The target is the C2 domain of human regulating synaptic membrane exocytosis protein 2.

Target sequence: LSGQLSIKLWFDKVGHQLIVTILGAKDLPSREDGRPRNPYVKIYFLPDRSDKNKRRTKTVKKTLEPKWNQTFIYSPVHRREFRERMLEITLWDQARVREEESEFLGEILIELETALLDDEPHWY

Starting antibody Fv, numbered sequentially along each chain: VH: EVQLVQSGAEVKKPGESLKISCKGSGYDFNKGYFAWVRQMPGKGLEWMGMIFPRYSLARYSPSFQGQVTISADKSITTAYLQWSSLKASDTAMYYCARERQPYESYLAYWGQGTLVTVSS VL: DIVMTQTPLSSPVTLGQPASISCRSSQSLQDSDGENELSWLQQRPGQPPRLLIYKANKRASGVPDRFSGSGAGTDFTLKISRVEAEDVGVYYCMQGVNTPYTFGGGTKVEIK

The predicted pose of the binder on its target:
């Protein structure tokens, strides 16, 4: 990933919830033709790749510095499973036409065991 | 070019252990997942499970949970399917496959298959 | 688990004539992005499966344009506009929406 992604993470152990906020991105490269991107973010809570565990931000059009400010919740999540779970957070450029595929821009992998669960913005 | 090369055919007896392999090349082994697919003689395809090699995280179909072990060795870009004690009903063709592009669920690249025969 | 039902089980076809294969799922295959996570695989005799169609209607690289996919939700179709001798084999649909991923029972295409 050429750019950076701003993320907040928090674990509510009383409520058994993992709370993920995707704030924005910066320093994204333009497309090869010089046009700006249509960025969006996907989240999977591995190892489950089922659609029910997928989260996706809205697409922000024509920008290299998107701001989403979207919060997602995974529940239930227990502290004892942190060693076996990871957040797979991927950044995409949404295709302008149906026949074209969205372009993969990069990934952020966060192991829960070592994650910064302080509910503060961090750049990745 | 993406290639998945599987280990050769195996003839085993019930109760023996077995570990078959799938070596990938032509792409970043640590991106995406591998799947193992069983095809019993004369039957259709069955998804056994998947592994994300970068994280060493595997997920199994309920029908195969506890029956096999899926693992990977990143240093040699190889995924494995392993039995601790084979049964005659394990006789089948086993394929490894991977997604068309990272982070997709479509199995675009397939190994040539490993025939496992378990008989007395 | 999502159950995938294919019809027909066998499709004998005269060379040059069309073939049509149906796949029906027990649950919608449309994911939260609006994409239909349905693929079609071809397995020629003695060979591993080969991806033909992904996302219900997109042809994989190197697949002839006589193969087309259509459908949405729970009902999907693979069409071969003019069957050739090399198209003999078993065709499977597969869903990639929720684990465990599942396949249809297969449809054997053969020349009569």
């Amino acid at each position: 990933l050429s750019g950076q992604l701003s993320i907040k993470l928090w674990f509510d152990k009383v409520g058994h919830q993992l709370i993920v906020t995707i704030l924005g991105a910066k320093d994204l490269p333009s497309r090869e033709d010089g046009r700006p991107r249509n960025p969006y973010v996907k989240i999977y809570f591995l190892p489950d790749r089922s659609d029910k565990n997928k989260r996706r931000t809205k697409t922000v059009k024509k920008t290299l510095e998107p701001k989403w400010n979207q919060t997602f919740i995974y529940s239930p999540v227990h502290r004892r499973e942190f060693r076996e779970r990871m957040l797979e957070i991927t950044l995409w450029d949404q295709a302008r036409v149906r026949e074209e595929e969205s372009e993969f821009l990069g990934e952020i992998l966060i192991e829960l065991e070592t994650a910064l669960l302080d509910d503060e913005p961090h750049w990745y | 070019e993406v290639q998945l090369v599987q280990s050769g055919a195996e003839v085993k007896k019930p109760g023996e252990s077995l570990k078959i392999s799938c070596k990938g090349s032509g792409y970043d082994f640590n991106k995406g997942y591998f799947a193992w697919v069983r095809q019993m003689p004369g039957k259709g395809l069955e998804w056994m499970g998947m592994i994300f090699p970068r994280y060493s995280l595997a997920r199994y179909s309920p029908s195969f949970q506890g029956q096999v072990t899926i693992s990977a060795d990143k240093s040699i870009t190889t995924a494995y399917l392993q039995w601790s004690s084979l049964k005659a009903s394990d006789t089948a063709m086993y394929y490894c496959a991977r997604e068309r592009q990272p982070y997709e669920s479509y199995l675009a690249y397939w190994g040539q298959g490993t025939l496992v025969t378990v008989s007395s | 688990d999502i159950v995938m039902t294919q019809t027909p089980l066998s499709s004998p076809v005269t060379l040059g004539q069309p073939a049509s294969i149906s796949c029906r799922s027990s649950q919608s295959l449309q994911d939260s992005d609006g994409e239909n996570e349905l693929s079609w695989l071809q397995q020629r005799p003695g060979q591993p499966p080969r991806l033909l169609i992904y996302k219900a209607n997109k042809r994989a690289s190197g697949v002839p344009d006589r193969f087309s996919g259509s459908g949405a939700g729970t009902d999907f179709t693979l069409k071969i506009s003019r069957v050739e001798a090399e198209d003999v084999g078993v065709y499977y649909c597969m869903q990639g929406v929720n684990t465990p991923y599942t396949f249809g029972g297969g449809t054997k295409v053969e020349i009569k």

All structures here, and all effects on binding, are computed rather than measured.

## Trial 1: VL K58Y

VL Lys58, in CDR-L2, only grazes target Glu99. What happens with tyrosine there?

Prediction: The edit is tolerated, and the parent sequence stays. Tyrosine just brushes target Arg98, while VL Tyr54 loses its hydrogen bond to target Glu101. Neither side chain at 58 seems to contribute much in this pose.

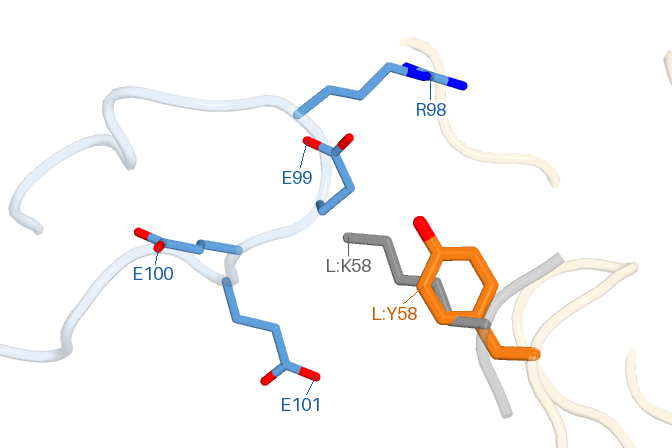
VL K58Y near target Arg98 and Glu99, with the old side chain gray, the new one orange and target residues blue. Each close-up shows one of several predicted models, with close polar atoms joined by dashes; the description keeps to bonds found in a majority of the models.

## Trial 2: VL V97H

VL Val97, in CDR-L3, makes a backbone-to-backbone hydrogen bond with target Asp51. Does its side chain matter?

Prediction: Histidine is expected to reduce affinity and is dropped. It has no reliably modelled position, so the contacts cannot explain the loss.

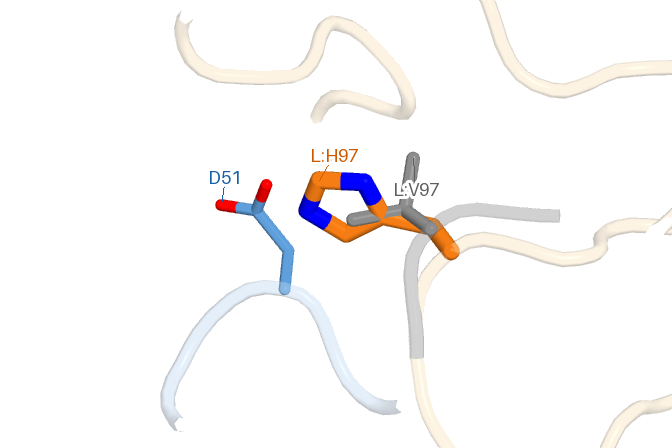
VL V97H beside target Asp51.

## Trial 3: VH F52Q and R54G

In CDR-H2, Phe52 rests against target Leu46 and Arg49, while Arg54 touches target Leu109 and forms a salt bridge with Glu107. How do glutamine and glycine compare?

Prediction: Modelled affinity rises sharply, and this becomes the parent sequence. Gln52 meets target Leu109, and Gly54 has no stable contact. VH Lys31 now pairs with target Glu107 and VH Tyr33 reaches Arg49, though VH Arg59 loses its salt bridge to Asp48. Less bulk may let CDR-H1 settle against the target, but neither edit can be credited alone.

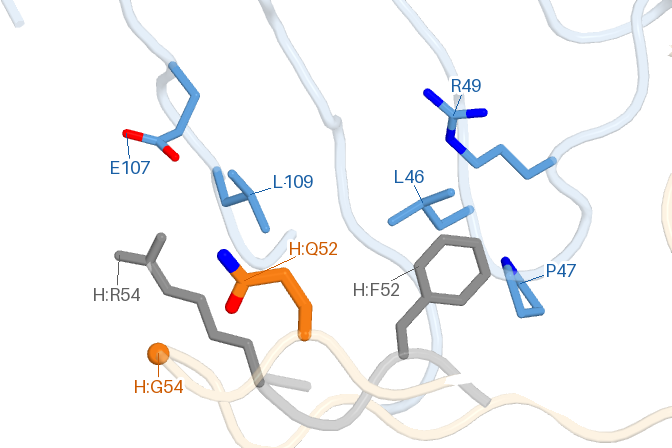
VH F52Q and R54G with target Leu46, Arg49, Glu107 and Leu109.

## Trial 4: VH K31S, VL D33E and K58R

VH Lys31 (CDR-H1) contacts target Phe104 and Glu107, and VL Asp33 (CDR-L1) pairs with target Lys54 and Arg56. VL Lys58 now engages target Glu101 and the Arg98 backbone. What follows from shortening the first and lengthening the others?

Prediction: The design is expected to be a stronger binder, and all three edits carry forward. Ser31 hydrogen-bonds to target Glu107, Glu33 keeps the salt bridges and adds packing, and Arg58 retains lysine's partners. Glutamate's reach may suit the basic patch, though its effect is not isolated.

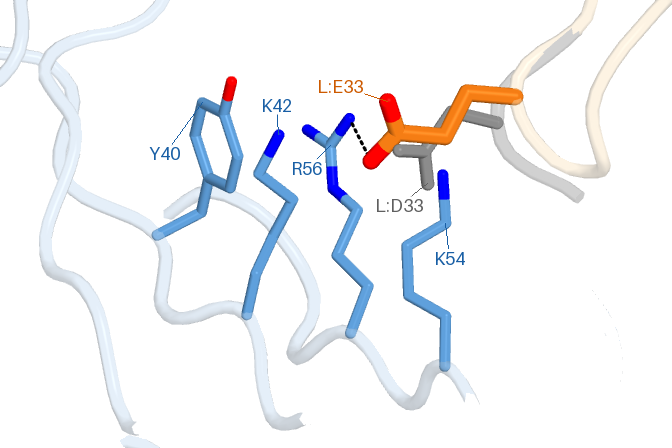
VL D33E with target Lys54 and Arg56.

## Trial 5: VH Y55I, P102F and E104M

Tyr55 (CDR-H2) lies against target Met86 and Leu109. In CDR-H3, Pro102 touches target Phe104, and Glu104 touches target Trp92 near the like-charged Glu101. How does a more hydrophobic set fare?

Prediction: It is far less likely to bind, by the model, and is discarded. Ile55 trades target Leu109 for Glu111, Phe102 spreads across the strands around target Thr90, and Met104 moves to target Tyr44 and Arg49. CDR-H1 loses hydrogen bonds to target Glu88 and Glu107, which the new packing may not repay.

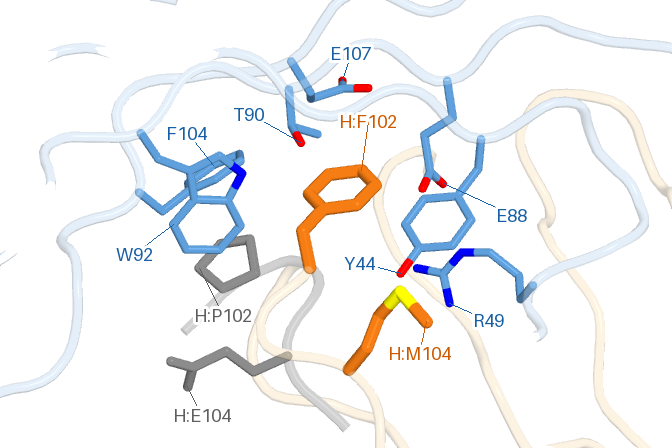
VH P102F and E104M with target Tyr44, Arg49, Trp92 and Phe104.

## Trial 6: VH P102Y and VL N98D

VH Pro102 leans on target Phe104, while VL Asn98 (CDR-L3) contacts target Ser50 and the Asp51 backbone. What do tyrosine and aspartate do?

Prediction: Computed affinity falls steeply, so the parent sequence stands. Tyr102 adds contacts with target Arg49 and Glu107, and Asp98 with target Lys52. However, the pose shifts and the same CDR-H1 hydrogen bonds disappear. Proline's rigidity may help set the loop's shape.

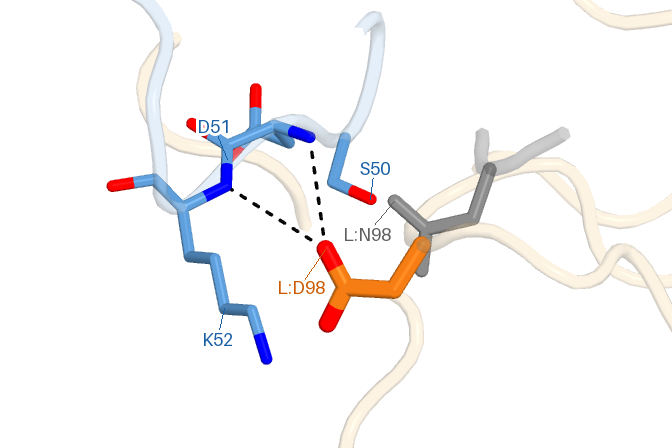
VL N98D with target Ser50, Asp51 and Lys52.

## Trial 7: VH Y106I

VH Tyr106, in CDR-H3, has no consistent contact with the target. Does isoleucine make a difference?

Prediction: The edit is expected to enhance affinity and joins the parent sequence. Isoleucine makes no stable target contact either, so any explanation, such as a better-supported loop, is conjecture.

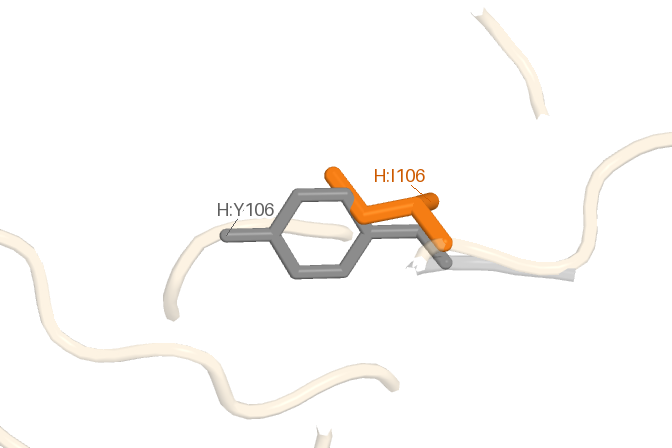
VH Y106I, with no target residue near enough to draw.

## Trial 8: VH Q101F and Y103Q

In CDR-H3, Gln101 hydrogen-bonds to the target backbone at Ser102 and Phe104. Tyr103 covers target Glu88, Thr90 and Phe104, bonding to Glu107 and, through its own backbone, to Arg49. What if ring and amide trade places?

Prediction: A much weaker binder is expected, and neither edit is kept. Phe101 meets target Trp92 and Phe104 but cannot supply glutamine's side-chain hydrogen bonds. Gln103 turns toward target Lys42 and Tyr44 as the pose moves. Losing the original polar anchors probably hurts.

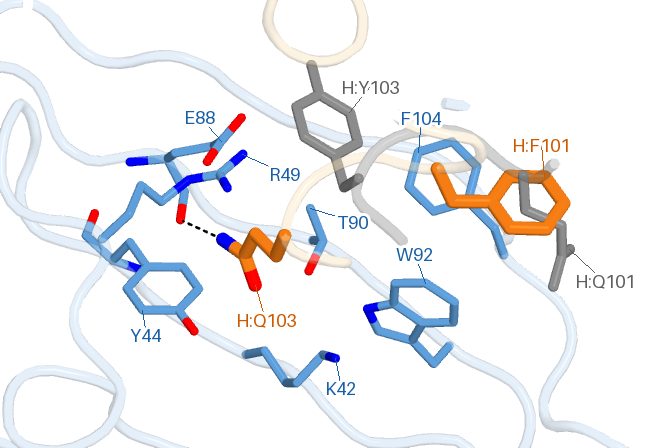
VH Q101F and Y103Q with target Lys42, Tyr44, Trp92 and Phe104.

## Trial 9: VH Y33V, P102H and S105N

Tyr33 (CDR-H1) touches target Arg49 and hydrogen-bonds to Glu88. Pro102 meets target Phe104, and Ser105 (CDR-H3) has no regular partner. What comes of changing all three?

Prediction: The set is modelled as severely damaging and is left behind. Val33 keeps target Arg49 but loses Glu88, His102 bonds to target Glu107, and Asn105 skims target Tyr44 and Arg49. The missing tyrosine hydroxyl and a shifted pose may both contribute.

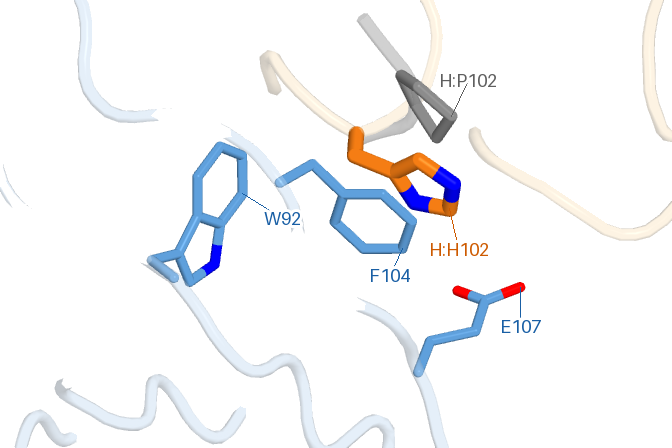
VH P102H with target Trp92, Phe104 and Glu107.

## Trial 10: VH R59N

VH Arg59, in CDR-H2, rests on target Pro47 and hydrogen-bonds to its backbone. How does a shorter, neutral residue compare?

Prediction: Expected affinity is about unchanged, and the parent sequence keeps arginine. Asparagine preserves the hydrogen bond without the packing, suggesting that length and charge matter little here.

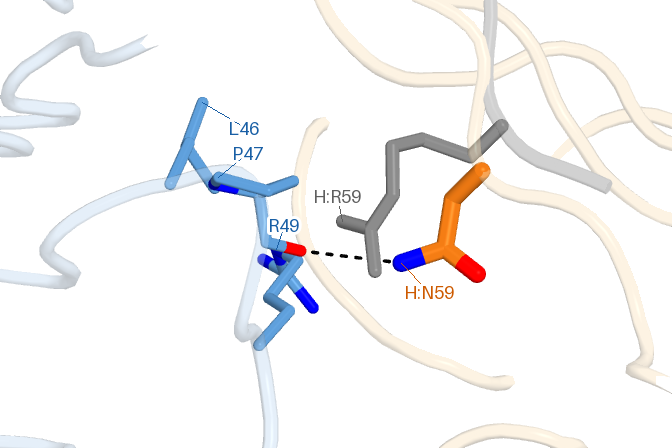
VH R59N near target Leu46, Pro47 and Arg49.

## Trial 11: VH Q52M, Y55H and Y103D

Gln52 and Tyr55 share target Leu109, while Tyr103 spans target Glu88 and Glu107. What is the effect of methionine, histidine and aspartate?

Prediction: Binding becomes far less likely, by the model, and the edits are dropped. Met52 touches target Leu46 and His55 touches Met86, both leaving Leu109. Asp103 forms a salt bridge with target Lys42 but sits near Glu88. Lost packing and charge repulsion are plausible costs.

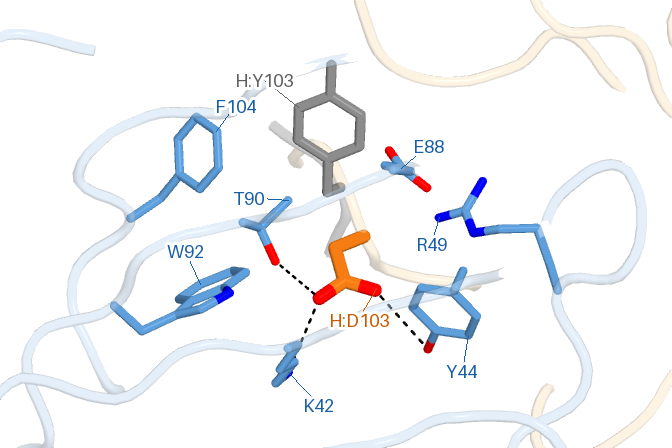
VH Y103D with target Lys42, Tyr44 and Glu88.

## Trial 12: VH Y103M and VL Y54R

VH Tyr103 lies across the target's strands, and VL Tyr54, in the framework, hydrogen-bonds to target Glu101. What happens when both rings become flexible chains?

Prediction: The pair is expected to reduce affinity greatly and is not adopted. Arg54 gains a salt bridge with target Glu101. Met103 packs broadly, reaching target Lys42, Tyr44 and Trp92, but leaves Phe104 and Glu107 as the binder shifts. Where this residue packs may matter more than how widely.

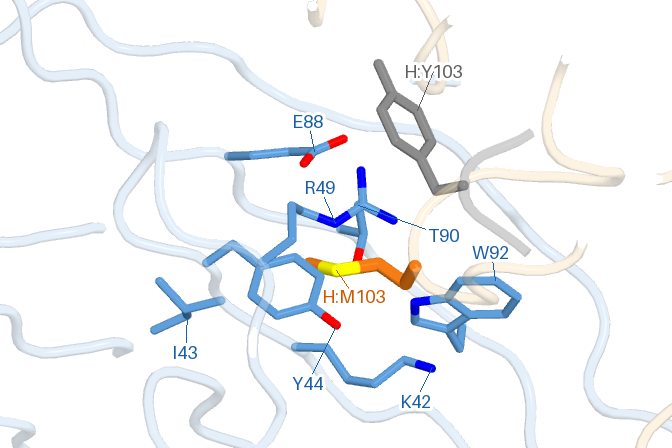
VH Y103M with target Lys42, Tyr44, Thr90 and Trp92.

## Trial 13: VH P102I and Y103T

Pro102 and Tyr103 both touch target Phe104. How do two beta-branched residues serve there?

Prediction: Modelled affinity falls a long way, leaving the parent sequence in place. Ile102 takes over much of tyrosine's footprint, while Thr103 bonds to target Lys42. Neither bonds to target Glu107, suggesting that covering the surface is not enough.

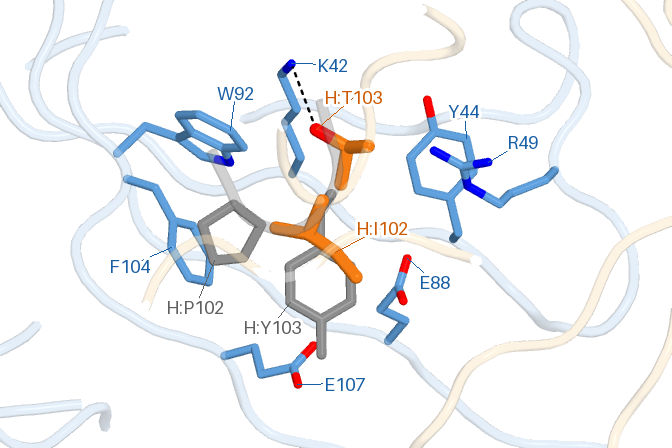
VH P102I and Y103T with target Lys42, Trp92 and Phe104.

## Trial 14: VH Y33S and Y103T

Tyr33 and Tyr103 hydrogen-bond to target Glu88 and Glu107, respectively. What if their hydroxyls sit on shorter side chains?

Prediction: This should be a far weaker binder, by the model, and it is set aside. Ser33 bonds instead to target Arg49, and Thr103 to Lys42. They probably lack the reach to make the original bonds.

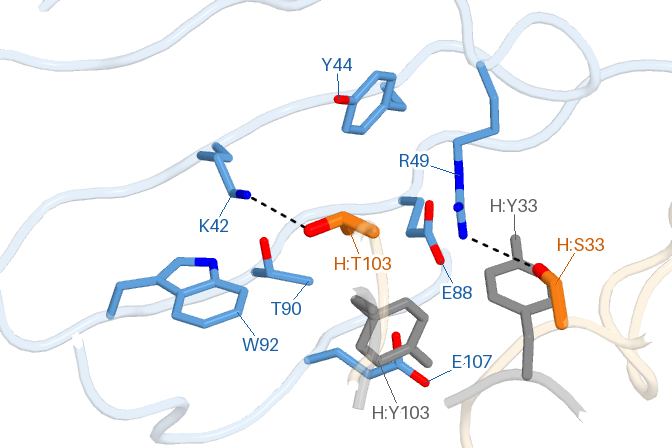
VH Y33S and Y103T with target Lys42, Arg49, Glu88 and Glu107.

## Trial 15: VH P102I and Y103E

Pro102 sits on target Phe104, and Tyr103 contacts both basic Arg49 and acidic Glu88 and Glu107 on the target. How does isoleucine fare with glutamate beside it?

Prediction: The combination is computed to be highly damaging and is not retained. In an altered pose, Ile102 meets target Thr90, Phe104 and Glu107. Glu103 keeps its backbone bond to target Arg49 but loses the packing and approaches Glu101. Negative charge seems poorly suited to this acidic neighborhood.

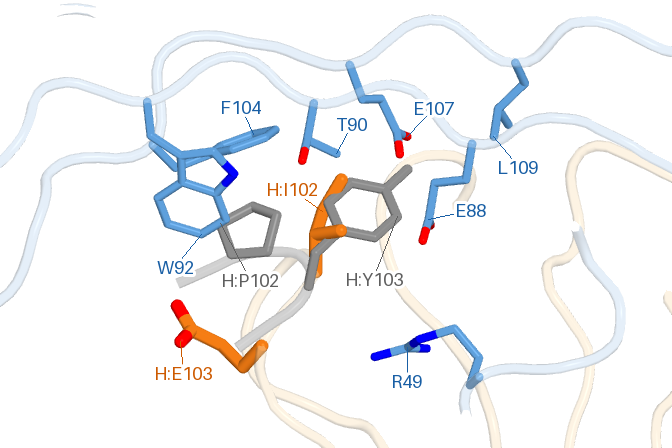
VH P102I and Y103E with target Arg49, Phe104 and Glu107.

## Trial 16: VH Y103H

Tyr103 combines a ring against target Thr90 and Phe104 with a hydrogen bond to Glu107. How does another polar ring compare?

Prediction: Expected affinity drops sharply, and tyrosine stays. Histidine keeps the same partners and adds a hydrogen bond to target Glu88, so its own contacts do not explain the result. Elsewhere, VH Ser31, Gln52 and Gln101 lose interactions, hinting that the smaller ring seats the loops differently.

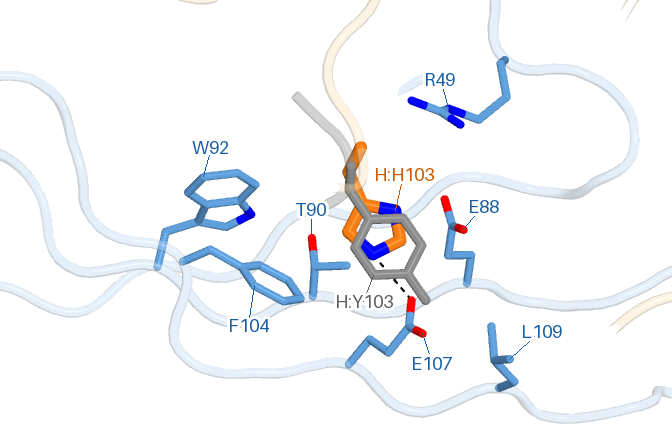
VH Y103H with target Glu88, Thr90, Phe104 and Glu107.

## What the predictions favor

The best design comes from trial 7 and is predicted to bind far more strongly than the start. It carries VH K31S, F52Q, R54G and Y106I, with VL D33E and K58R.

Final sequence: VH: EVQLVQSGAEVKKPGESLKISCKGSGYDFNSGYFAWVRQMPGKGLEWMGMIQPGYSLARYSPSFQGQVTISADKSITTAYLQWSSLKASDTAMYYCARERQPYESILAYWGQGTLVTVSS VL: DIVMTQTPLSSPVTLGQPASISCRSSQSLQDSEGENELSWLQQRPGQPPRLLIYKANRRASGVPDRFSGSGAGTDFTLKISRVEAEDVGVYYCMQGVNTPYTFGGGTKVEIK

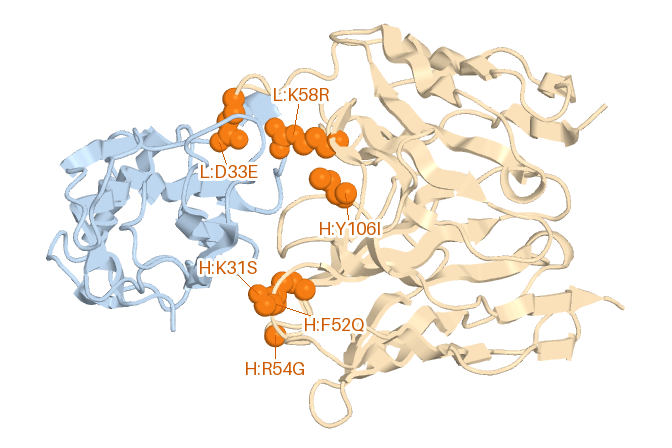
The final complex, with the target pale blue, the binder pale orange and the changed side chains as orange spheres.

At the center, the predictions favor tyrosine at VH 103, lying across the target's strands and bonding to Glu107. Every design replacing it fares much worse, though only histidine is tried alone. Around it, they favor VH Tyr33 for target Glu88, VH Tyr55 for Met86 and Leu109, and VH Gln101 and Pro102 for Phe104, all on the evidence of combined edits.

Toward the edges, the favored design has smaller residues at VH 31, 52 and 54, an acid at VL 33 facing target Lys54 and Arg56, and a base at VL 58 facing target Glu101. Isoleucine is preferred to tyrosine at VH 106, and VH 59 accepts arginine or asparagine. The predictions argue against histidine at VL 97, larger residues at VH 102, and gaining new contacts at the expense of the existing hydrogen bonds to target Glu88 and Glu107.